Researcher: The target is small ribosomal subunit protein bS16 from the Parcubacteria group: MLKIRFQRVGRKNQPHFRLVLTESTSSAKKKAKEILGFYDPVKKTSNVDPDRVKYWIDRGAQPSSTAHNFLVTKKVIEAKKIPVHKKAKPKEQVSTHNPQAAQPATPSPTA

The starting antibody Fv, numbered sequentially along each chain, is: VH: QVQLQQSRAELARPGASVKMSCKASGYTFTYAYDQWVKQRPGQALEWIGYISTHSGTVKNNQKFKDKATLTADKSSSTAYMQLSSLTSDDSAVYYCARNRFTLDYWGQGTTLTVSS VL: DIVLTQSPAILSVTPGDSVSLSCRASQSVLFVLHWYQQRSHESPRLLITYANERESGIPSRFSGNGSGTDFTLNINSVETEDFGMYFCQQSFQTPYTFGGGTKLEIK

This is the structural model for those sequences.
Amino acid sequence: MLKIRFQRVGRKNQPHFRLVLTESTSSAKKKAKEILGFYDPVKKTSNVDPDRVKYWIDRGAQPSSTAHNFLVTKKVIEAKKIPVHKKAKPKEQVSTHNPQAAQPATPSPTA
Amino acid sequence: QVQLQQSRAELARPGASVKMSCKASGYTFTYAYDQWVKQRPGQALEWIGYISTHSGTVKNNQKFKDKATLTADKSSSTAYMQLSSLTSDDSAVYYCARNRFTLDYWGQGTTLTVSS
Amino acid sequence: DIVLTQSPAILSVTPGDSVSLSCRASQSVLFVLHWYQQRSHESPRLLITYANERESGIPSRFSGNGSGTDFTLNINSVETEDFGMYFCQQSFQTPYTFGGGTKLEIK
């Protein structure tokens, strides 16, 4: 299964991120199948190849929640953002957990 | 195998226009980028711009905004660059190359000579 | 525009020597820095992408490192086919820019 996710690179004090296409079965230090973009969290600067991202999503690649939200922010896909921090919700709903995660919504059909 | 075949050398007069071509093969043209680069003799490379062969979106180096026009024809897998209002400063080798963030395959170059 | 300054301009070596070519950016380009080789009368050839990723088919004697503003291309045990021009290029932001080049020549 192909995934679109951030890969941390650079030194401990200079974190940089690549947005990458990778196999879900790849080992941690995997070489990406393709580099789709980059992100600097300190300067809040980024770039992404929207045509290649859409190409791979159309072929079944699944963005991580973080990658999905980034792509929505960059207007590469039209979808609703996925909540990413844990709600520390009190007791009320302790019983039902919702196994149905939001699907990484299928940004898809802008082709 | 990926190949970019560029059009033949051009000889032009000042004030004229020329249109160069870059024919792609060995990859899916309509989901890529075609970029153009200028190199005058003994000088560094200058980035002219790119075109998305999917959306047709163009990004030009501002230096070339009124000089170079980038187009692409999906049906022939060919990208084009038209240079207008030629001067002797436009005499150079012009390369086309593939992809958005890297230039992984290059054409052989088209030499333009502009002389009075 | 982001200026890339390459040094030295000329590097004269004997085959078998190991060398390092420098590229310095006027502002950070993260890791979005690529290296090209251009032999006389040829098109450029991509060697290294994203500072340190060797392209397929490129000999292992070529390696790259660096991030931010300071980048290095290393050639271990230079071979006769390695002589020519080497350019760095950033695609962190438009306009994309190239360094002025380092000429690797036989001593």

Modeller: Every structure and outcome here is a computed prediction, untested by experiment.

Researcher: What happens with VH R100L and VL F31L?

Modeller: This candidate ranks better and becomes the parent sequence. In CDR-H3, leucine keeps arginine's packing against target D49 but loses its hydrogen bond to N47. In CDR-L1, L31 holds target V9 and H16 while releasing R18 and F38. The pose shifts: VH Y31 gains target K54 and a hydrogen bond to D58, and VH Y33 loses its bond to D49. These trades don't clearly explain the gain.

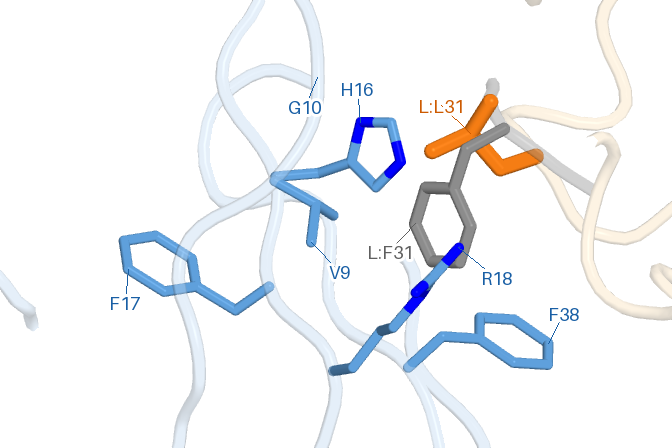
VL F31L near target V9, H16, R18 and F38, with the old side chain gray, the new one orange and target residues blue. Dashes in these pictures mark polar contacts in a single prediction; the text counts only contacts that most of the models share.

Researcher: What about VH Y33N with VH F101S?

Modeller: The modelled interaction gets much weaker. Y33 lay against target D49, P50 and D51, and F101 against F38 and N47 through D49. In a different pose, N33 only grazes target D51, and S101 brushes E34 and I35. Small polar side chains probably cannot replace those broad rings.

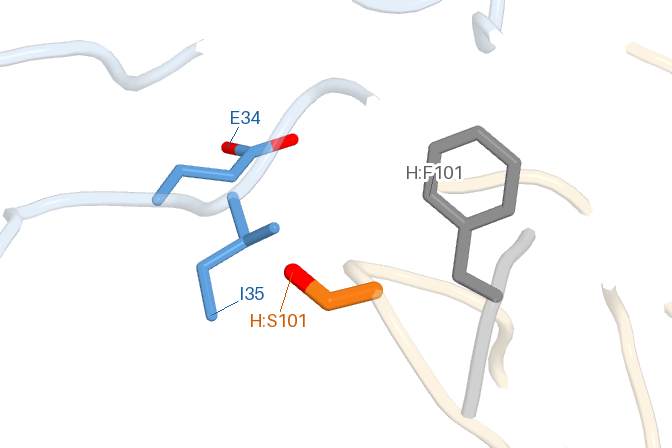
VH F101S near target E34 and I35, with the parent laid onto the candidate's pose.

Researcher: And VH Y50M, VH K59L and VL V32F?

Modeller: They are predicted to be strongly deleterious, leaving no reliable pose. Neither CDR-H2 residue had a stable target contact, whereas VL V32 sat against target F38. Phenylalanine might crowd that spot, but the edits cannot be separated.

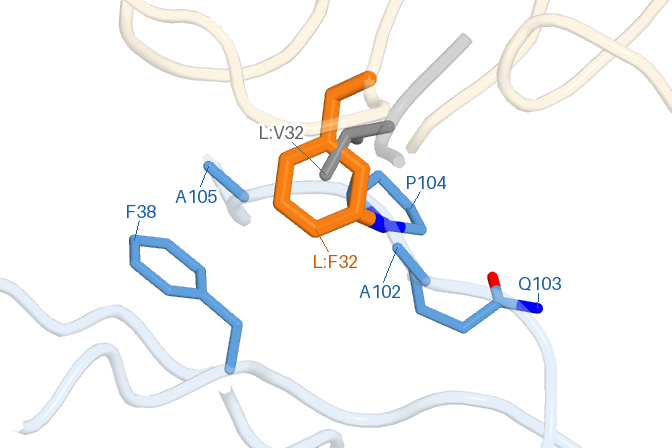
VL V32F with target F38 and A102 through A105.

Researcher: How do VH Y31N, S52H and K59N fare?

Modeller: They rank far worse, and placement becomes uncertain. Y31 packed against target K54 and Y55 and bonded to D58, while S52 bonded to target D51. Asparagine offers less packing surface, and histidine may fit poorly in serine's place.

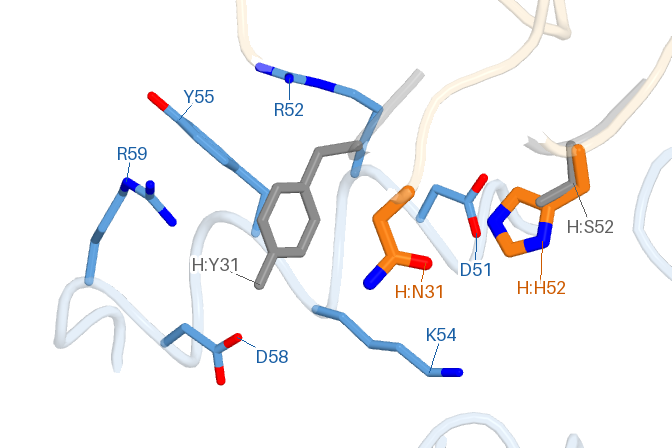
VH Y31N and S52H laid onto the parent's pose, near target D51, R52, K54, Y55 and D58.

Researcher: Suppose we take VH Y50L, VH F101L and VL Q93T.

Modeller: That candidate badly underperforms in silico, with no dependable binding arrangement. Only F101 had steady target contacts, around F38 and D49. Leucine stays hydrophobic but lacks the flat aromatic face, which may matter here.

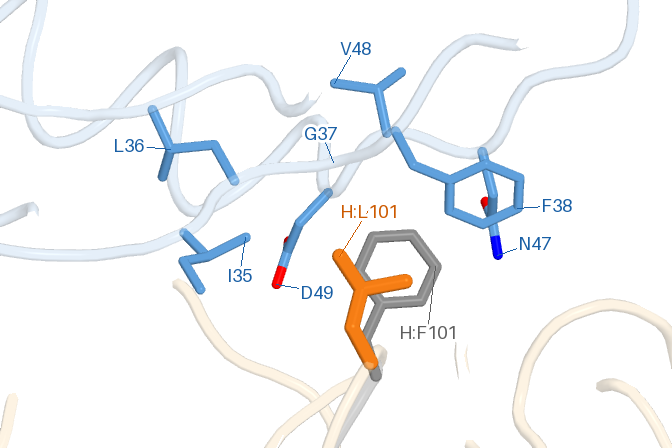
VH F101L beside target I35 through F38 and N47 through D49.

Researcher: What do VH Y33Q, T57G and F101I do?

Modeller: We expect a much weaker binder, and the model settles on no trustworthy pose. T57 had no persistent contact, but both rings lying against target D49 are removed. Their loss is a plausible cause, though glycine could also loosen CDR-H2.

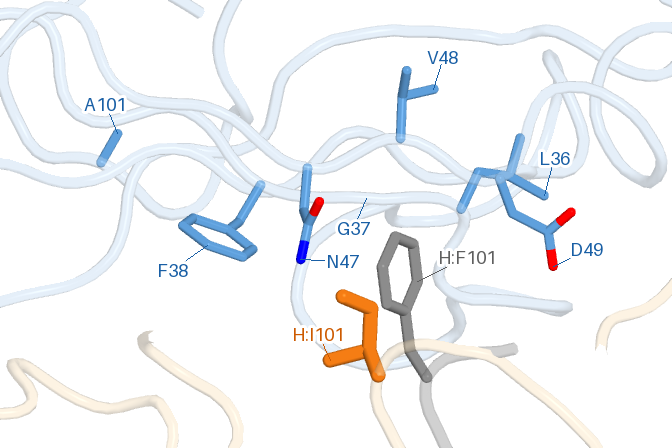
VH F101I near target L36, F38, N47 and D49.

Researcher: What about VH Y50R with VH F101W?

Modeller: The modelled interaction gets stronger, and this becomes the parent sequence. Where Y50 had no steady contact, arginine forms a salt bridge with target D49. Tryptophan still covers target F38, N47 and D49, extends over I35 through G37, and hydrogen-bonds to the I35 backbone, something phenylalanine cannot do. As the pose shifts, VH Y33 regains its bond to target D49 and VH H54 bonds to D51, while VH Y31 leaves K54 and D58. Either edit, or both, could account for the gain.

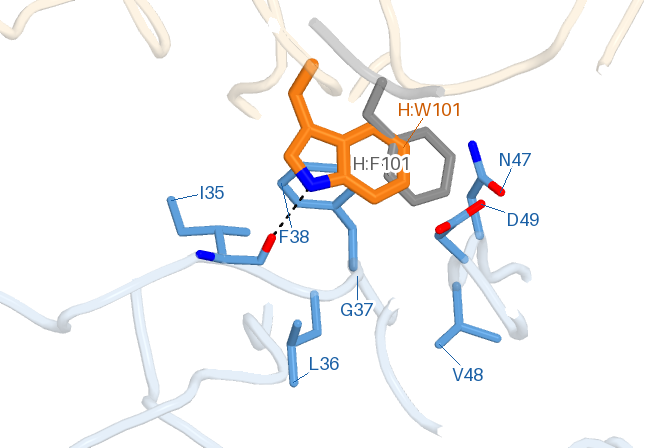
VH F101W beside target I35 through F38 and N47 through D49.

Researcher: How does VH H54Y with VH W101F compare?

Modeller: It ranks worse. Tyrosine keeps histidine's packing on target Y55 but loses its hydrogen bonds to D51 and R52. F101 covers only target L36 through F38, without the I35 backbone bond. VH S52 also lets go of target D51, so lost polar anchoring may contribute.

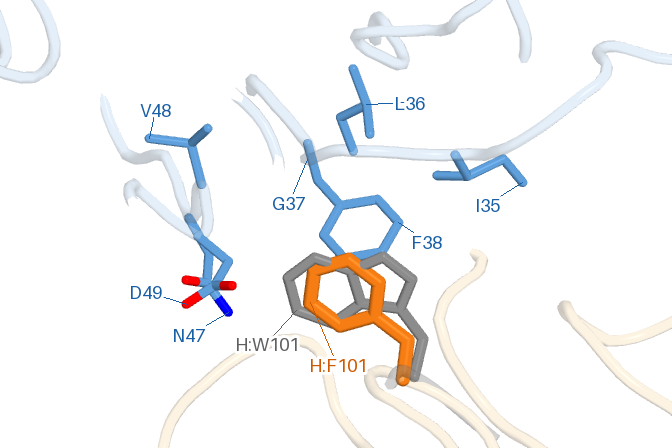
VH W101F near target I35, L36, F38 and D49.

Researcher: And VH W101Y with VL Y50F?

Modeller: The pair is predicted to be deleterious. VL F50 preserves packing on target R18, I35 and F38. VH Y101 bonds to the target's L36 backbone and to D49, but loses the I35 bond and packs less widely. That suggests tryptophan fits better, although the missing VL hydroxyl could matter too.

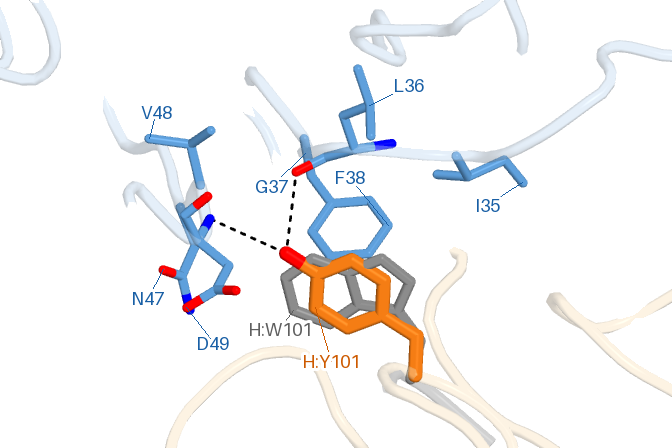
VH W101Y near target I35, L36, F38 and D49.

Researcher: What happens with VH S52N, VH T53Q and VL T94Y?

Modeller: This candidate outperforms the parent sequence in silico and replaces it. N52 retains serine's hydrogen bond to target D51, Q53 makes no lasting contact, and VL Y94 newly skims target N47. VH Y31 and H54 actually lose hydrogen bonds, so the contacts leave the improvement unexplained.

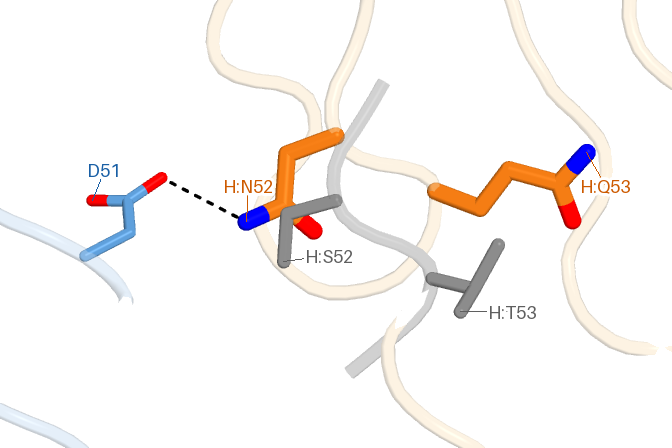
VH S52N and T53Q with target D51.

Researcher: How about VL Y50F and F92E?

Modeller: They rank far worse, with no credible pose. Y50 covered target R18, I35 and F38. In CDR-L3, F92 packed on target F38, T45 and S46 while its backbone bonded to N47. Y50F kept its packing earlier, so suspicion falls on placing a charged glutamate against target F38.

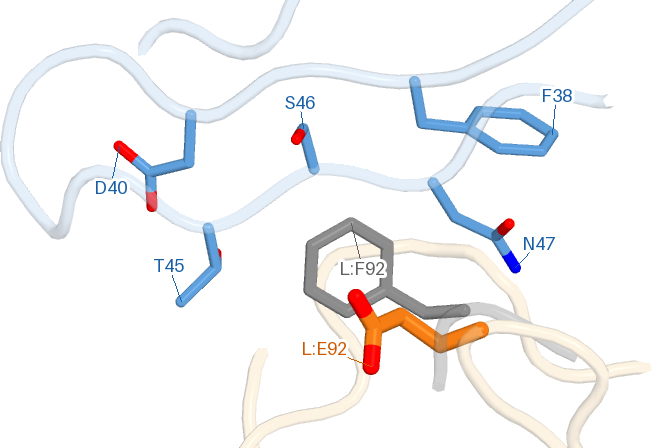
VL F92E near target F38, D40, T45, S46 and N47.

Researcher: And VL L31V with VL F92L?

Modeller: A weaker binder is expected. V31 touches target H16 instead of V9. L92 retains target F38 and the backbone bond to N47 but misses T45 and S46, and VL S91 loses its own N47 bond. The smaller side chains seem to cover this surface less well.

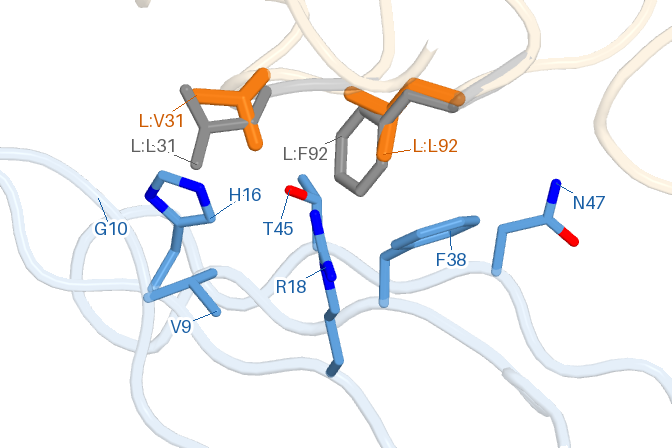
VL F92L and L31V near target V9, H16, F38, T45 and N47.

Researcher: What do VH Y33F, VL E53A and VL Y94F give?

Modeller: The modelled interaction weakens sharply. In a shifted pose, VH F33 keeps target R52 but loses both packing and hydrogen bonding with D49. VL A53 gives up the salt bridge to target R18, while F94 skims N47 as before. The lost polar partnerships are the likeliest cause.

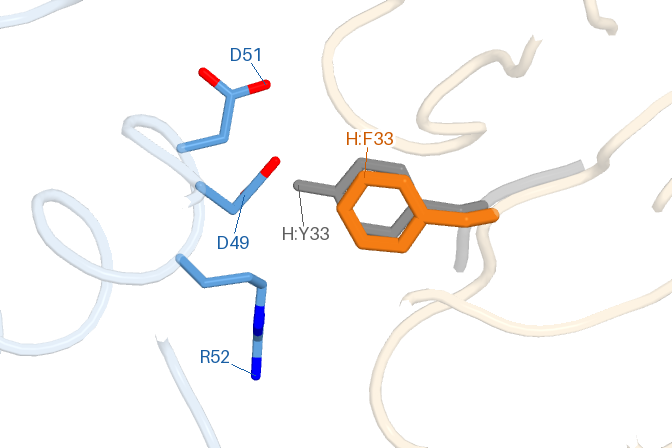
VH Y33F with target D49, D51 and R52.

Researcher: What about VL V32I and S91V?

Modeller: They heavily underperform in silico. I32 still packs on target F38, and V91 keeps the backbone bond to N47. Elsewhere, VL L31 loses target V9, and VH L100 replaces VH Y31 against target R52. Extra bulk may strain the fit, but the contacts hardly explain so large a drop.

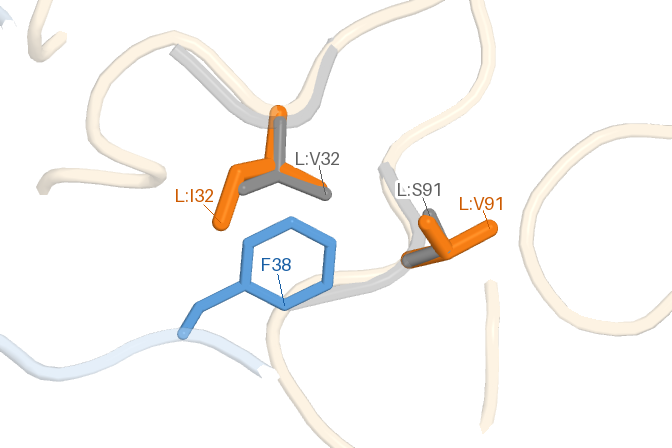
VL S91V and V32I with target F38.

Researcher: And VH R50S with VL E53K?

Modeller: These are predicted to be highly deleterious. The salt bridges to target D49 and R18 both disappear, and neither replacement finds a steady partner. Serine is short and uncharged, and lysine may be repelled by target R18. Their separate costs are unknown.

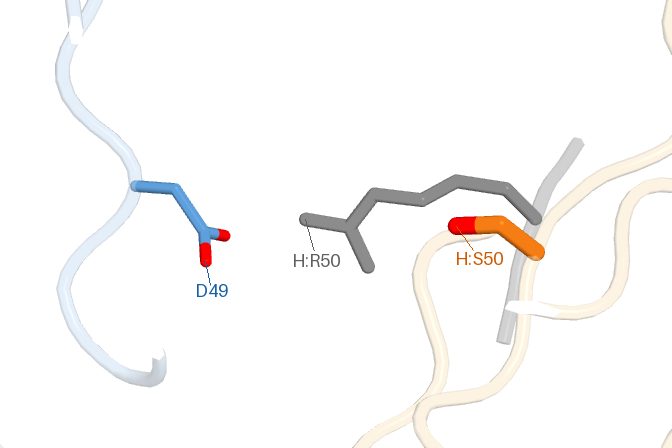
VH R50S with target D49.

Researcher: Which design comes out best overall?

Modeller: The one carrying VH Y50R, S52N, T53Q, R100L and F101W, plus VL F31L and T94Y. It ranks far better than the start and has a confidently predicted interface: VH: QVQLQQSRAELARPGASVKMSCKASGYTFTYAYDQWVKQRPGQALEWIGRINQHSGTVKNNQKFKDKATLTADKSSSTAYMQLSSLTSDDSAVYYCARNLWTLDYWGQGTTLTVSS VL: DIVLTQSPAILSVTPGDSVSLSCRASQSVLLVLHWYQQRSHESPRLLITYANERESGIPSRFSGNGSGTDFTLNINSVETEDFGMYFCQQSFQYPYTFGGGTKLEIK

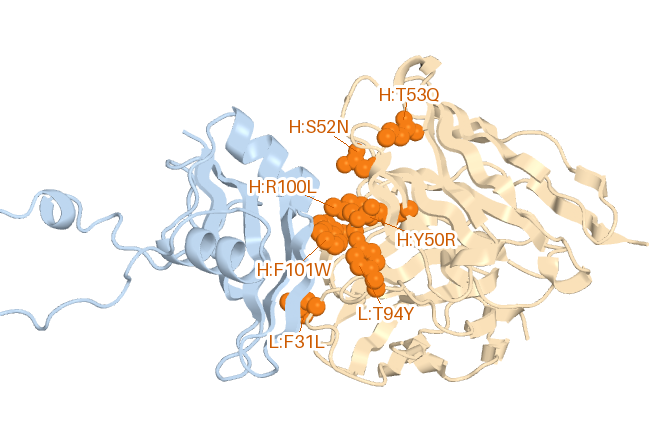
The final complex, with the target pale blue, the binder pale orange and side chains that differ from the start as orange spheres.

Researcher: What does this target want from a binder?

Modeller: The predictions favor aromatic cover over the target's strands, flanked by matched polar groups, though edits always came in combination. At VH 101, they favor tryptophan, spanning target I35, L36, F38, N47 and D49 and bonding to the I35 backbone. VL V32, Y50 and F92 gather around target F38, while VL L30 and L31 provide hydrophobic contact near H16 and V9.

Target D49 suits a positive charge at VH 50, a tyrosine at VH 33 and leucine packing from VH 100. Target D51 takes hydrogen bonds from VH N52, S55 and T57, target R18 pairs with acidic VL E53, and the backbones of VL S91 and F92 bond to target N47.

The predictions argue against losing the rings at VH 33, VH 101 or VL 92, adding bulk at VL 32 or 91, and removing or reversing the charges that form the salt bridges.